# Editing a minibinder against a stress responsive A/B barrel domain

The target was the Stress responsive A/B Barrel Domain from Actinomycetes.

Target sequence: MGFRHVVLFKWKSDSTSEQRDAAIEALRQWGRDAEQYGALTFGTDAGLAEGNWDTAVVVDLPDRDAYLAYAADERHQKMIAEYIRPILAERAAVQHET

Starting binder sequence: SELKRIASRFFSEKEIRQIYSRLAASIMRIATEVKRKTSDPEERMRLMARDVLNLLRRELSNEYSEVEMRLIVIGMEDRMELLLESDNV

Modelled complex:
């Protein structure tokens, strides 16, 4: 029994490459910090279809409570506020059992 | 605010962080429910503070007085605001 969090980001069209790079590095660091909760992987769209979103994040966790603790983690929330929210245009997400 | 200053004299940032971490899953569950109930930021914060206080009463009343639990909620206000505004990654 497991749990999975999936999120897609679309970055603002006026975001700079420096801002997007910093967001990616912040996600990489958060994946390391979040290891106590689960396994975070992410990737940037490969450019194979028009209209695709920009970045995907998948977190595999042991259960729903691990996801809730992951979501509430203060380092996570500060990273979002500093690096993600300023350049985020759209977000889509789902959480499901695995 | 004056209440935040009073709360900081009773509880350090480290103590507030530790209590928050102990109850993180429950606090996030409350935040999710509050966000479903209303989109008004003021009402969200009011409901959040009420429901987190009730959580503390259920879980920590053997460790803290009513006044202390209210001060703990005040000490968590910034964290609660972030959860209510956040789109998790």
């Amino acid at each position: 029994m497991g749990f999975r969090h999936v999120v897609l980001f679309k970055w603002k069209s006026d975001s700079t490459s420096e801002q997007r790079d910093a967001a990616i590095e912040a996600l990489r660091q958060w994946g390391r910090d979040a290891e106590q909760y689960g396994a975070l992987t992410f990737g940037t769209d490969a450019g194979l279809a028009e209209g695709n979103w920009d970045t995907a994040v998948v977190v595999d966790l042991p259960d729903r409570d691990a996801y809730l603790a992951y979501a509430a983690d203060e380092r996570h929330q500060k990273m979002i506020a500093e690096y993600i929210r300023p350049i985020l245009a759209e977000r889509a997400a789902v959480q499901h059992e695995t | 605010s004056e209440l935040k200053r009073i709360a900081s004299r009773f509880f350090s940032e480290k103590e507030i962080r530790q209590i928050y971490s102990r109850l993180a899953a429950s606090i996030m569950r409350i935040a999710t429910e509050v966000k479903r109930k209303t989109s008004d930021p003021e009402e969200r914060m009011r409901l959040m503070a009420r429901d987190v206080l009730n959580l503390l009463r259920r879980e920590l009343s053997n460790e803290y007085s009513e006044v202390e639990m209210r001060l703990i909620v005040i000490g968590m206000e910034d964290r609660m605001e972030l959860l209510l505004e956040s789109d998790n990654v």

Every structure and effect on binding described here was computed by a structure prediction model, so each is presumably a reasonable guess, and none was measured.

## The binder's C-terminal tail

The first candidate combined Ser86Tyr and Asn88Lys in the loop that ends the binder, and it was predicted to bind more weakly than the starting design. Both original residues had hydrogen-bonded to the target's Gln77. Asn88 had also rested against target Ala71 and His76, with a backbone hydrogen bond to Arg91. The edited binder could not be placed reliably, so its contacts were unknown. Longer side chains may have crowded the tail, but neither edit could be blamed alone. The starting design remained the template, the best design so far and the basis for the next candidate.

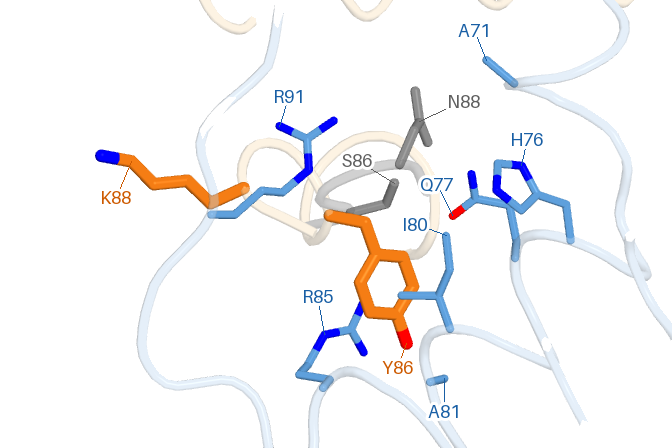
Ser86Tyr and Asn88Lys, laid onto the earlier design's pose near target Ala71, His76, Gln77 and Arg91, with old side chains gray, new ones orange and target residues blue. Here and below, any dashes link polar atoms that lie close in one sampled model; the text goes by what most predictions agree on, which may be fewer bonds.

Val89Leu, at the binder's very tip, was predicted to destabilize the complex. The valine had nestled among the target's Phe9, Leu27, His76, Ile80 and Ile84, a largely hydrophobic pocket, while its backbone hydrogen-bonded to His5, Tyr70 and His76. With leucine, no dependable binding position emerged. Leucine is also hydrophobic, but it is a carbon larger and branches farther from the backbone, so the result suggested that the pocket was selective about size and shape.

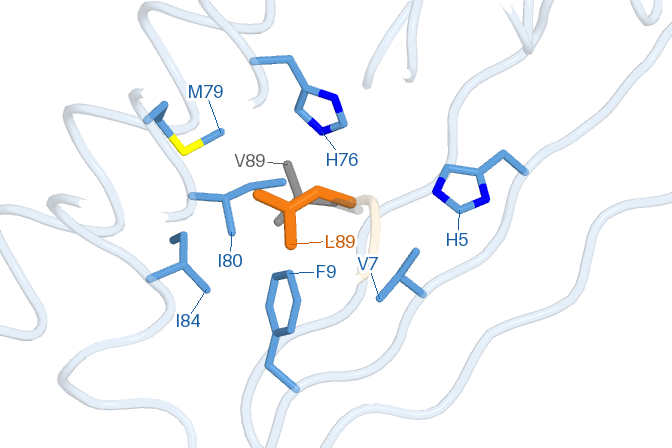
Val89Leu among the target's His5, Phe9, His76, Ile80 and Ile84.

Asn88Ala gave a better predicted binder and became the template. Alanine kept the contact with target Ala71 and the backbone hydrogen bond to Arg91, while giving up the asparagine's contact with His76 and its hydrogen bond to Gln77. Lost contacts do not by themselves explain a gain. One possibility is that a small side chain let the tail settle more comfortably. A polar group must also shed water to enter an interface, and a hydrogen bond does not always repay that cost.

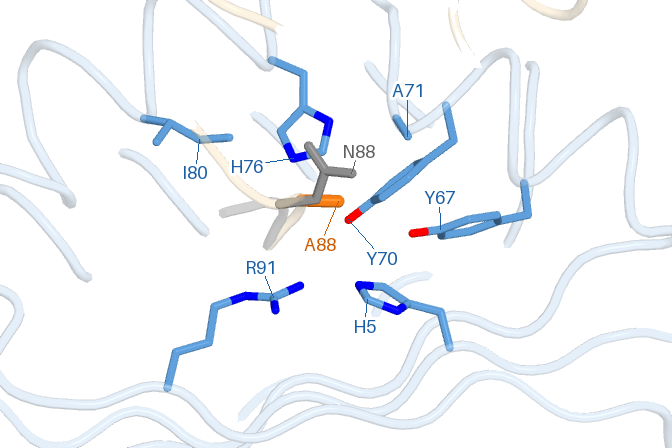
Asn88Ala beside the target's Ala71, His76 and Arg91.

## The helices facing target residues 65 to 78

With Arg17Ser, in its second helix, the binder was predicted to bind more tightly, and the edit was carried forward. Arginine had formed a salt bridge with the target's Glu74, and serine made a hydrogen bond to the same residue. Relative to the template, binder Tyr20 gained contact with target Glu74, and binder Ala25 with target Leu68. The binder's Glu13 also no longer sat near the like charge of Glu74. The shorter side chain may have let the helix seat better, with added packing and reduced repulsion outweighing the lost salt bridge.

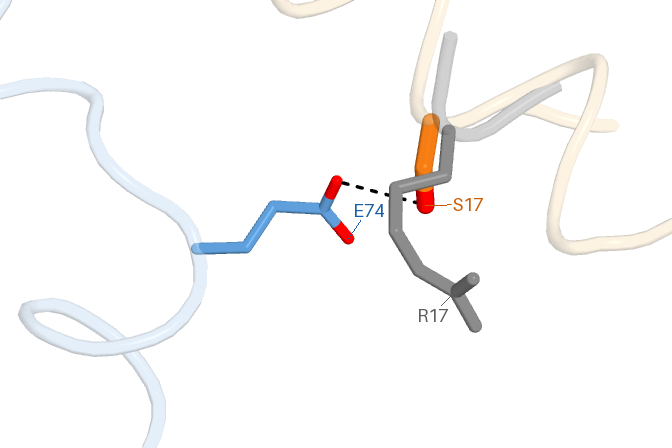
Arg17Ser opposite the target's Glu74.

Leu82Met, in the fourth helix, was predicted to stabilize the complex and joined the template. Leucine had lain against the target's Gln77, whereas methionine reached both Gln77 and Lys78. Its flexible, unbranched chain plausibly suited the carbon-rich stems of these residues, which offer packing surface despite their polar ends. Elsewhere, binder Ala25 traded its contact with target Leu68 for contact with Asp65.

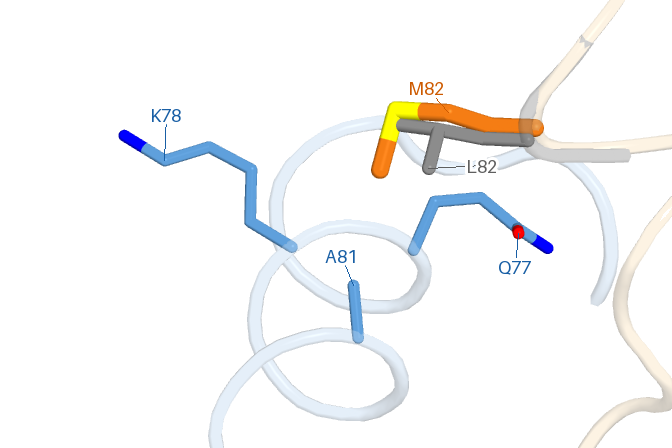
Leu82Met alongside the target's Gln77, Lys78 and Ala81.

The next candidate paired Thr32Ile with Lys37Ala in the second helix and was a better predicted binder, so both edits were kept. Neither original residue had touched the target consistently. Afterwards, Ile32 just grazed the target's Leu68, and Ala37 still had no lasting contact. So little changed at the interface that the contacts hardly explained the gain. A hydrophobic neighbor for Leu68 might have helped, as might alanine's preference for helices, but the edits were never tested separately.

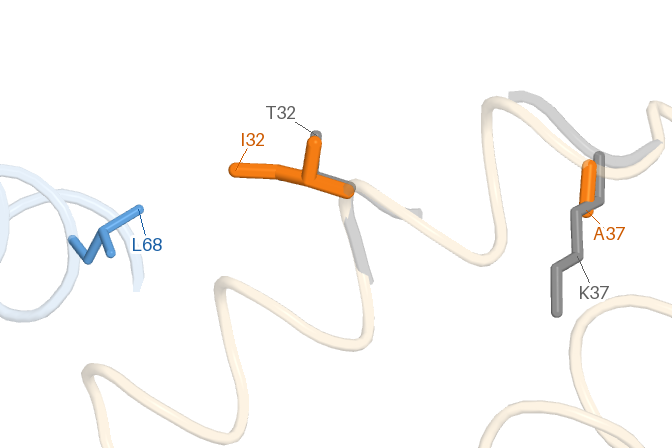
Thr32Ile and Lys37Ala, shown with the target's Leu68.

Ala25Gly in the second helix, together with Leu83Phe in the fourth, was predicted to destabilize the complex severely, and both were dropped. Ala25 had touched the target's Asp65, and Leu83 had fitted against its Ala72 and Gln77. The model found no convincing arrangement for the edited binder. Glycine tends to loosen a helix, and a rigid phenyl ring may not fit where leucine did. Either effect, or both, could have been responsible.

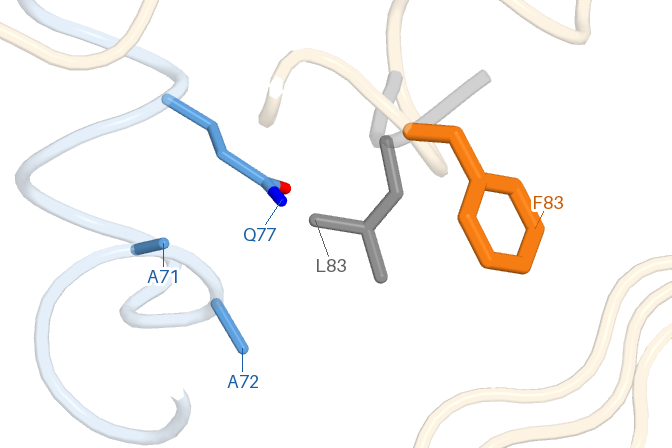
Leu83Phe near the target's Ala71, Ala72 and Gln77.

A candidate carrying Tyr20Asn in the second helix and Asp87Lys in the tail was predicted to bind far more weakly. Tyr20 had lain against the target's Ala72 and Glu74 and hydrogen-bonded to the backbone of Ala72, while asparagine offered only a hydrogen bond to Glu74. Lys87 still touched target Arg91, as aspartate had, but now put a positive charge beside another. A salt bridge between binder Glu85 and target Arg85 also disappeared. Lost aromatic packing and new repulsion were both credible causes, though their shares could not be separated.

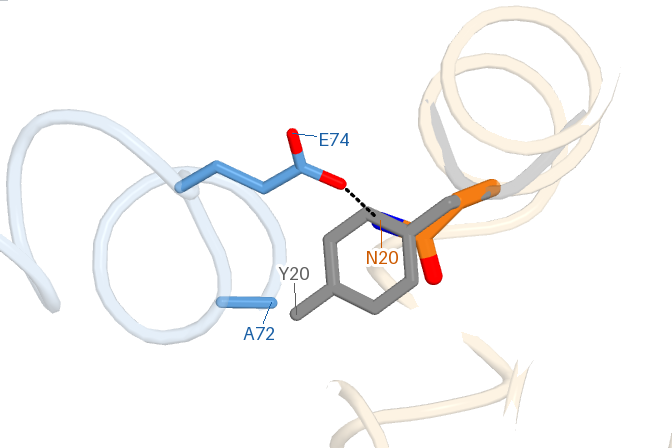
Tyr20Asn beside the target's Ala72 and Glu74.

## The target's pocket and the surface around its Asp65

Val89Phe produced a much poorer predicted binder. The ring touched the target's Phe9 and Ile80, but valine's contacts with Leu27, His76 and Ile84 were gone, as were the backbone hydrogen bonds to His5, Tyr70 and His76. The disturbance spread along the binder: Glu85, Ser86 and Ala88 lost their respective interactions with target Arg85, Gln77 and Ala71. The ring was probably too large to occupy the pocket while the tail's backbone stayed in place.

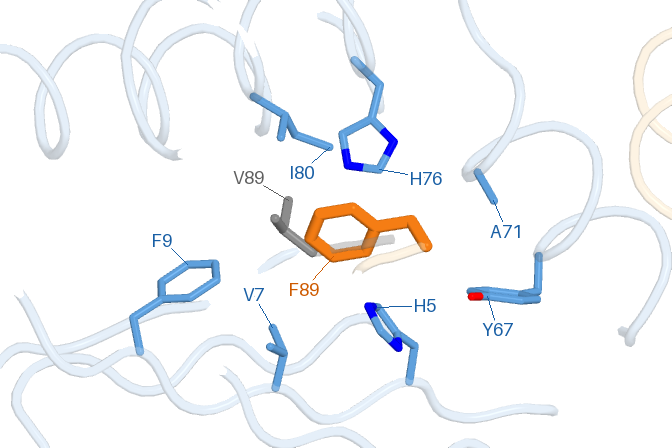
Val89Phe near target His5, Phe9, His76 and Ile80, with the old binder laid onto the new pose.

Ala25Arg, in the second helix, left predicted binding about the same. Where alanine had touched only the target's Asp65, arginine spread across Asp65, Leu68 and Ala69 and hydrogen-bonded to the backbone of Asp65. Meanwhile, binder Leu83 lost contact with target Ala72. That loss, or the cost of immobilizing a long side chain, may have cancelled the gains. The template kept alanine.

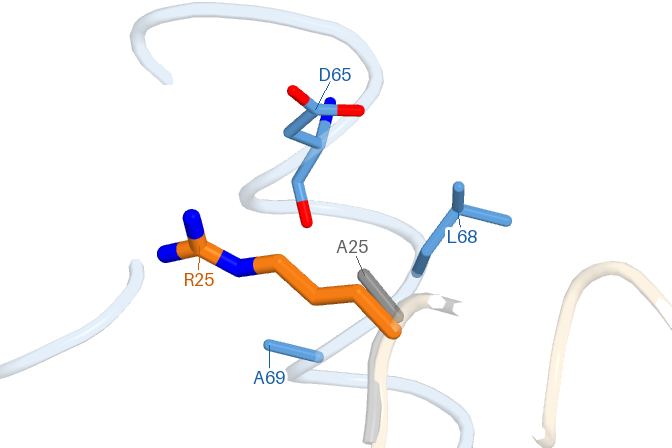
Ala25Arg with the target's Asp65, Leu68 and Ala69.

The candidate with Val89His was predicted to bind more weakly. Histidine still reached the target's Phe9, Ile80 and Ile84, kept backbone hydrogen bonds to Tyr70 and His76, and added packing and a hydrogen bond with Arg91. However, it lost the bond to His5 and the packing against Leu27 and His76. Binder Ala88 picked up target Tyr67, while binder Glu85 lost its salt bridge. A larger, polar ring seemed a poor substitute for valine in these mostly oily surroundings, even with a hydrogen-bonding partner.

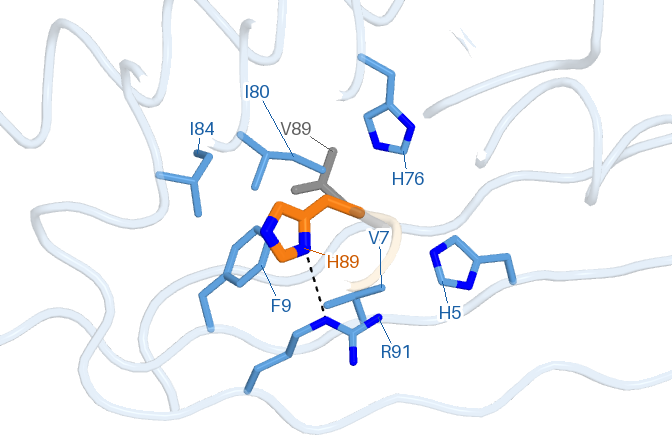
Val89His among the target's His5, Phe9, Ile80, Ile84 and Arg91.

Asp87Glu, in the tail, made no appreciable difference to the predicted stability of the complex and was not adopted. The longer acid stayed against the target's Arg91 and now formed a salt bridge with it. Charge pairs often yield little net benefit when water competes for both partners, which may have been the case here.

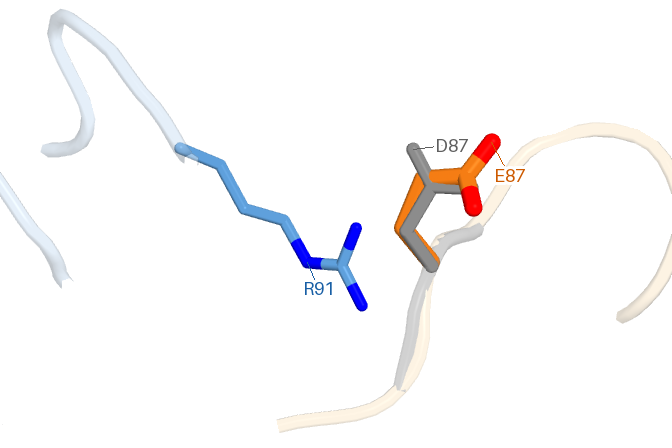
Asp87Glu next to the target's Arg91.

Met69Leu in the fourth helix, combined with Ala88Asn in the tail, was predicted to destabilize the complex. Binder position 69 made no lasting contact with the target before or after. The restored Asn88 regained its contact with target His76 and its hydrogen bond to Gln77, while binder Glu85 lost its salt bridge. Because alanine had earlier improved on asparagine, the reversal was the likelier cause, although an effect of Met69Leu within the binder could not be excluded.

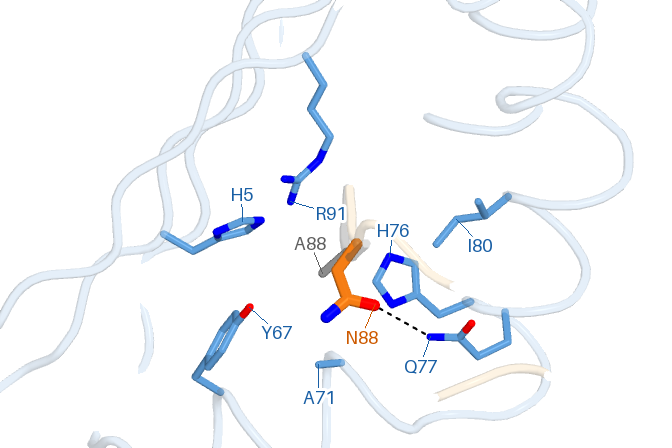
Ala88Asn near the target's Ala71, His76, Gln77 and Arg91.

With Ala25Lys, the binder was predicted to bind about as tightly as the template, which stayed unchanged. Lysine extended alanine's contact with target Asp65 into a salt bridge and also lay against Leu68 and Ala69. In exchange, binder Arg29 lost contact with target Leu68, and binder Leu83 with target Ala72. As with arginine, a long, positive side chain appeared to gain local contacts at the expense of packing elsewhere.

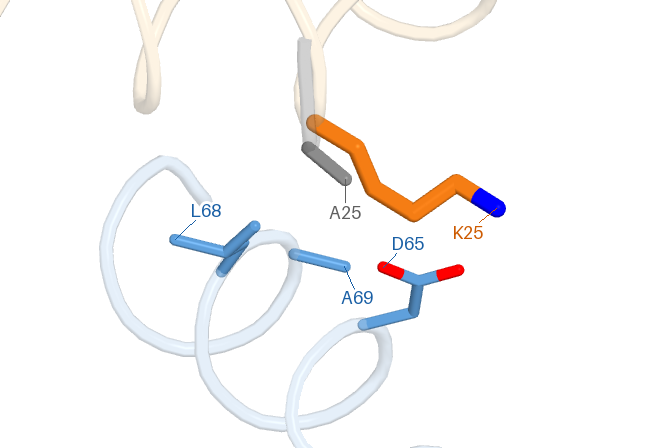
Ala25Lys with the target's Asp65, Leu68 and Ala69.

## Around the target's Ala71 and Arg85

Ala88Tyr made the design a poorer predicted binder. Tyrosine preserved alanine's contact with the target's Ala71 and the backbone hydrogen bond to Arg91, but its large ring found no additional partner. The salt bridge from binder Glu85 to target Arg85 was lost. Extra bulk at this position may have strained the tail's fit while offering nothing in return.

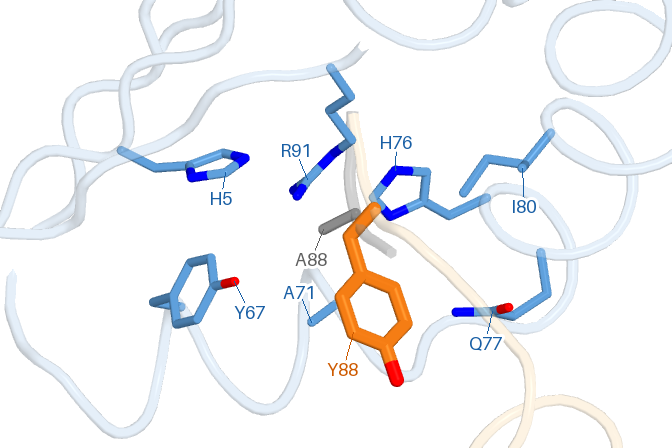
Ala88Tyr beside the target's Tyr67, Ala71, Gln77 and Arg91.

Together, Ala88Asn and Val89Phe were predicted to destabilize the complex. Asn88 made backbone hydrogen bonds to the target's Tyr67 and Arg91 but lacked alanine's packing against Ala71. Phe89 had none of valine's pocket contacts and only brushed target Tyr67, Ala71 and Arg91. Binder Glu85 and Ser86 also lost their polar links to the target, so the tail seemed to have slipped out of its seat. The setback was smaller than with Val89Phe alone, a difference the contacts did not clearly explain.

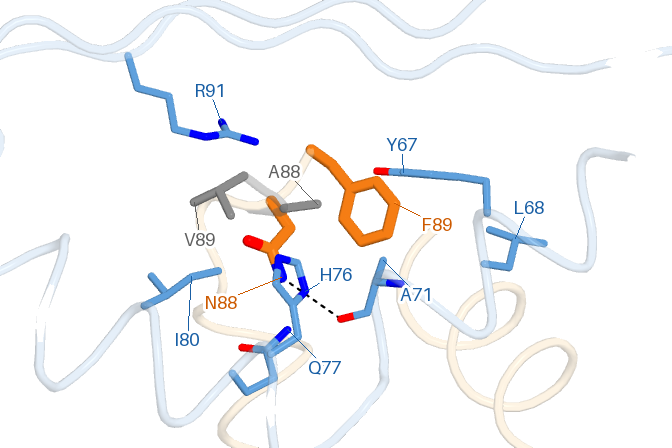
Ala88Asn and Val89Phe near target Tyr67, Ala71, His76 and Arg91, with the old binder laid onto the new pose.

Ala88Asn on its own gave a candidate predicted to bind more weakly. Asparagine kept alanine's interactions and again added contact with the target's His76 and a hydrogen bond to Gln77, this time with no loss elsewhere. The reversal was therefore unfavorable even without an accompanying edit. Alongside the tyrosine result, this suggested that a small side chain mattered more at position 88 than extra contacts did.

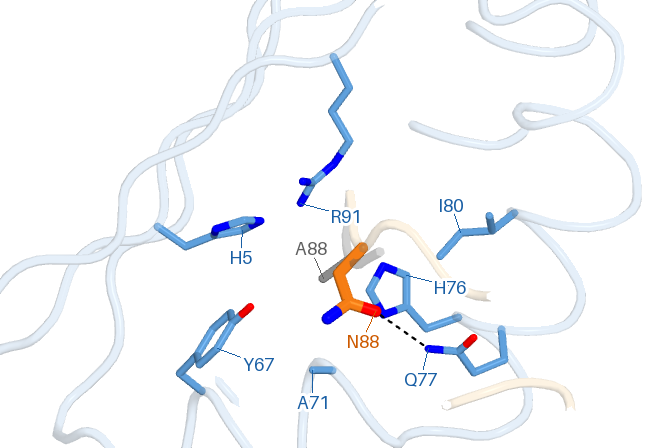
Ala88Asn with the target's Ala71, His76, Gln77 and Arg91.

Met28Trp, in the second helix, was predicted to destabilize the complex greatly. Tryptophan touched the same target residues as methionine: Leu68, Ala71 and Ala72. Around it, however, binder Arg29 came away from target Leu68 and binder Leu83 from target Ala72, while binder Ala88 gained contact with target Tyr67. Methionine can bend to follow a helix surface, whereas the broad, rigid indole ring may have acted as a wedge between the proteins.

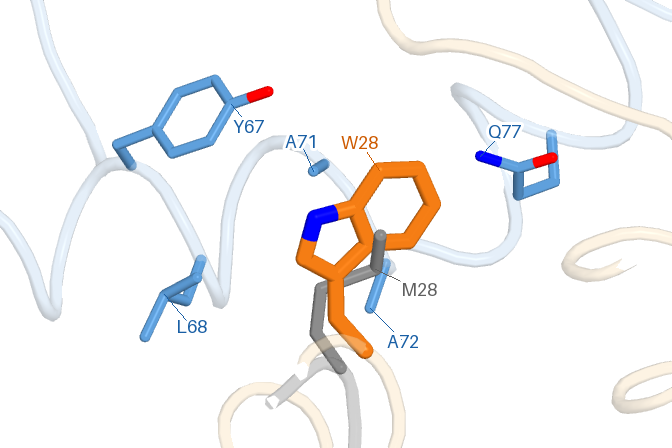
Met28Trp against the target's Leu68, Ala71 and Ala72.

Glu85Gln, at the end of the fourth helix, left predicted binding essentially unchanged and was not kept. Glutamate's salt bridge with the target's Arg85 gave way to a glancing contact from the neutral glutamine. This bridge had vanished in several poorer candidates, but removing it directly cost little. Its loss in those candidates was therefore more likely a symptom of a shifted tail than the cause of their weaker predicted binding.

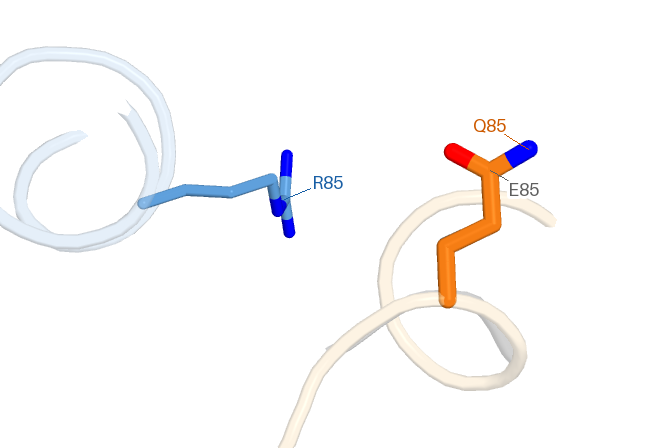
Glu85Gln in the binder, opposite the target's Arg85.

## The whole interface

The best design carried Arg17Ser, Thr32Ile, Lys37Ala, Leu82Met and Asn88Ala. It was a far better predicted binder than the starting design, and its interface was modelled with confidence.

Final binder sequence: SELKRIASRFFSEKEISQIYSRLAASIMRIAIEVKRATSDPEERMRLMARDVLNLLRRELSNEYSEVEMRLIVIGMEDRMEMLLESDAV

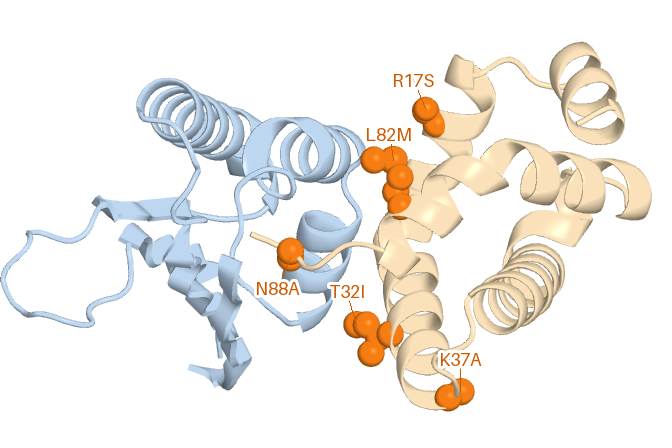
The final complex, with the target pale blue, the binder pale orange and the side chains that differ from the start shown as orange spheres.

The predictions favored a binder whose tail ended in compact side chains. Val89 occupied the target's pocket around Phe9, Leu27, Ile80 and Ile84, with its backbone bonded to His5, Tyr70 and His76. Leucine, histidine and especially phenylalanine all fared worse there. At binder position 88, alanine was preferred to asparagine or tyrosine. Either acid served at position 87, beside target Arg91, and binder Ser86 supplied a hydrogen bond to target Gln77.

Along the binder's helices, the predictions favored flexible methionines, at position 28 against target Leu68, Ala71 and Ala72, and at position 82 against target Gln77 and Lys78. Serine was preferred to arginine at position 17, facing target Glu74, and binder Ile32 and Ala37 helped as a pair. Binder Tyr20 and Leu83 looked worth keeping for their packing around target Ala72, although each was replaced only alongside another edit. Binder Arg29 and Arg79 formed salt bridges with target Asp65 and Glu74, respectively, but were never varied. Position 25 accepted alanine, arginine or lysine, and position 85 accepted glutamate or glutamine.

The predictions argued most clearly against bulky rings at binder positions 28, 88 and 89. Less certainly, since the evidence came from paired edits, they also disfavored glycine at 25, tyrosine at 86 and a positive charge at 87. An added hydrogen bond or salt bridge did not reliably improve predicted binding, and this target appeared instead to favor side chains that fitted without displacing their neighbors.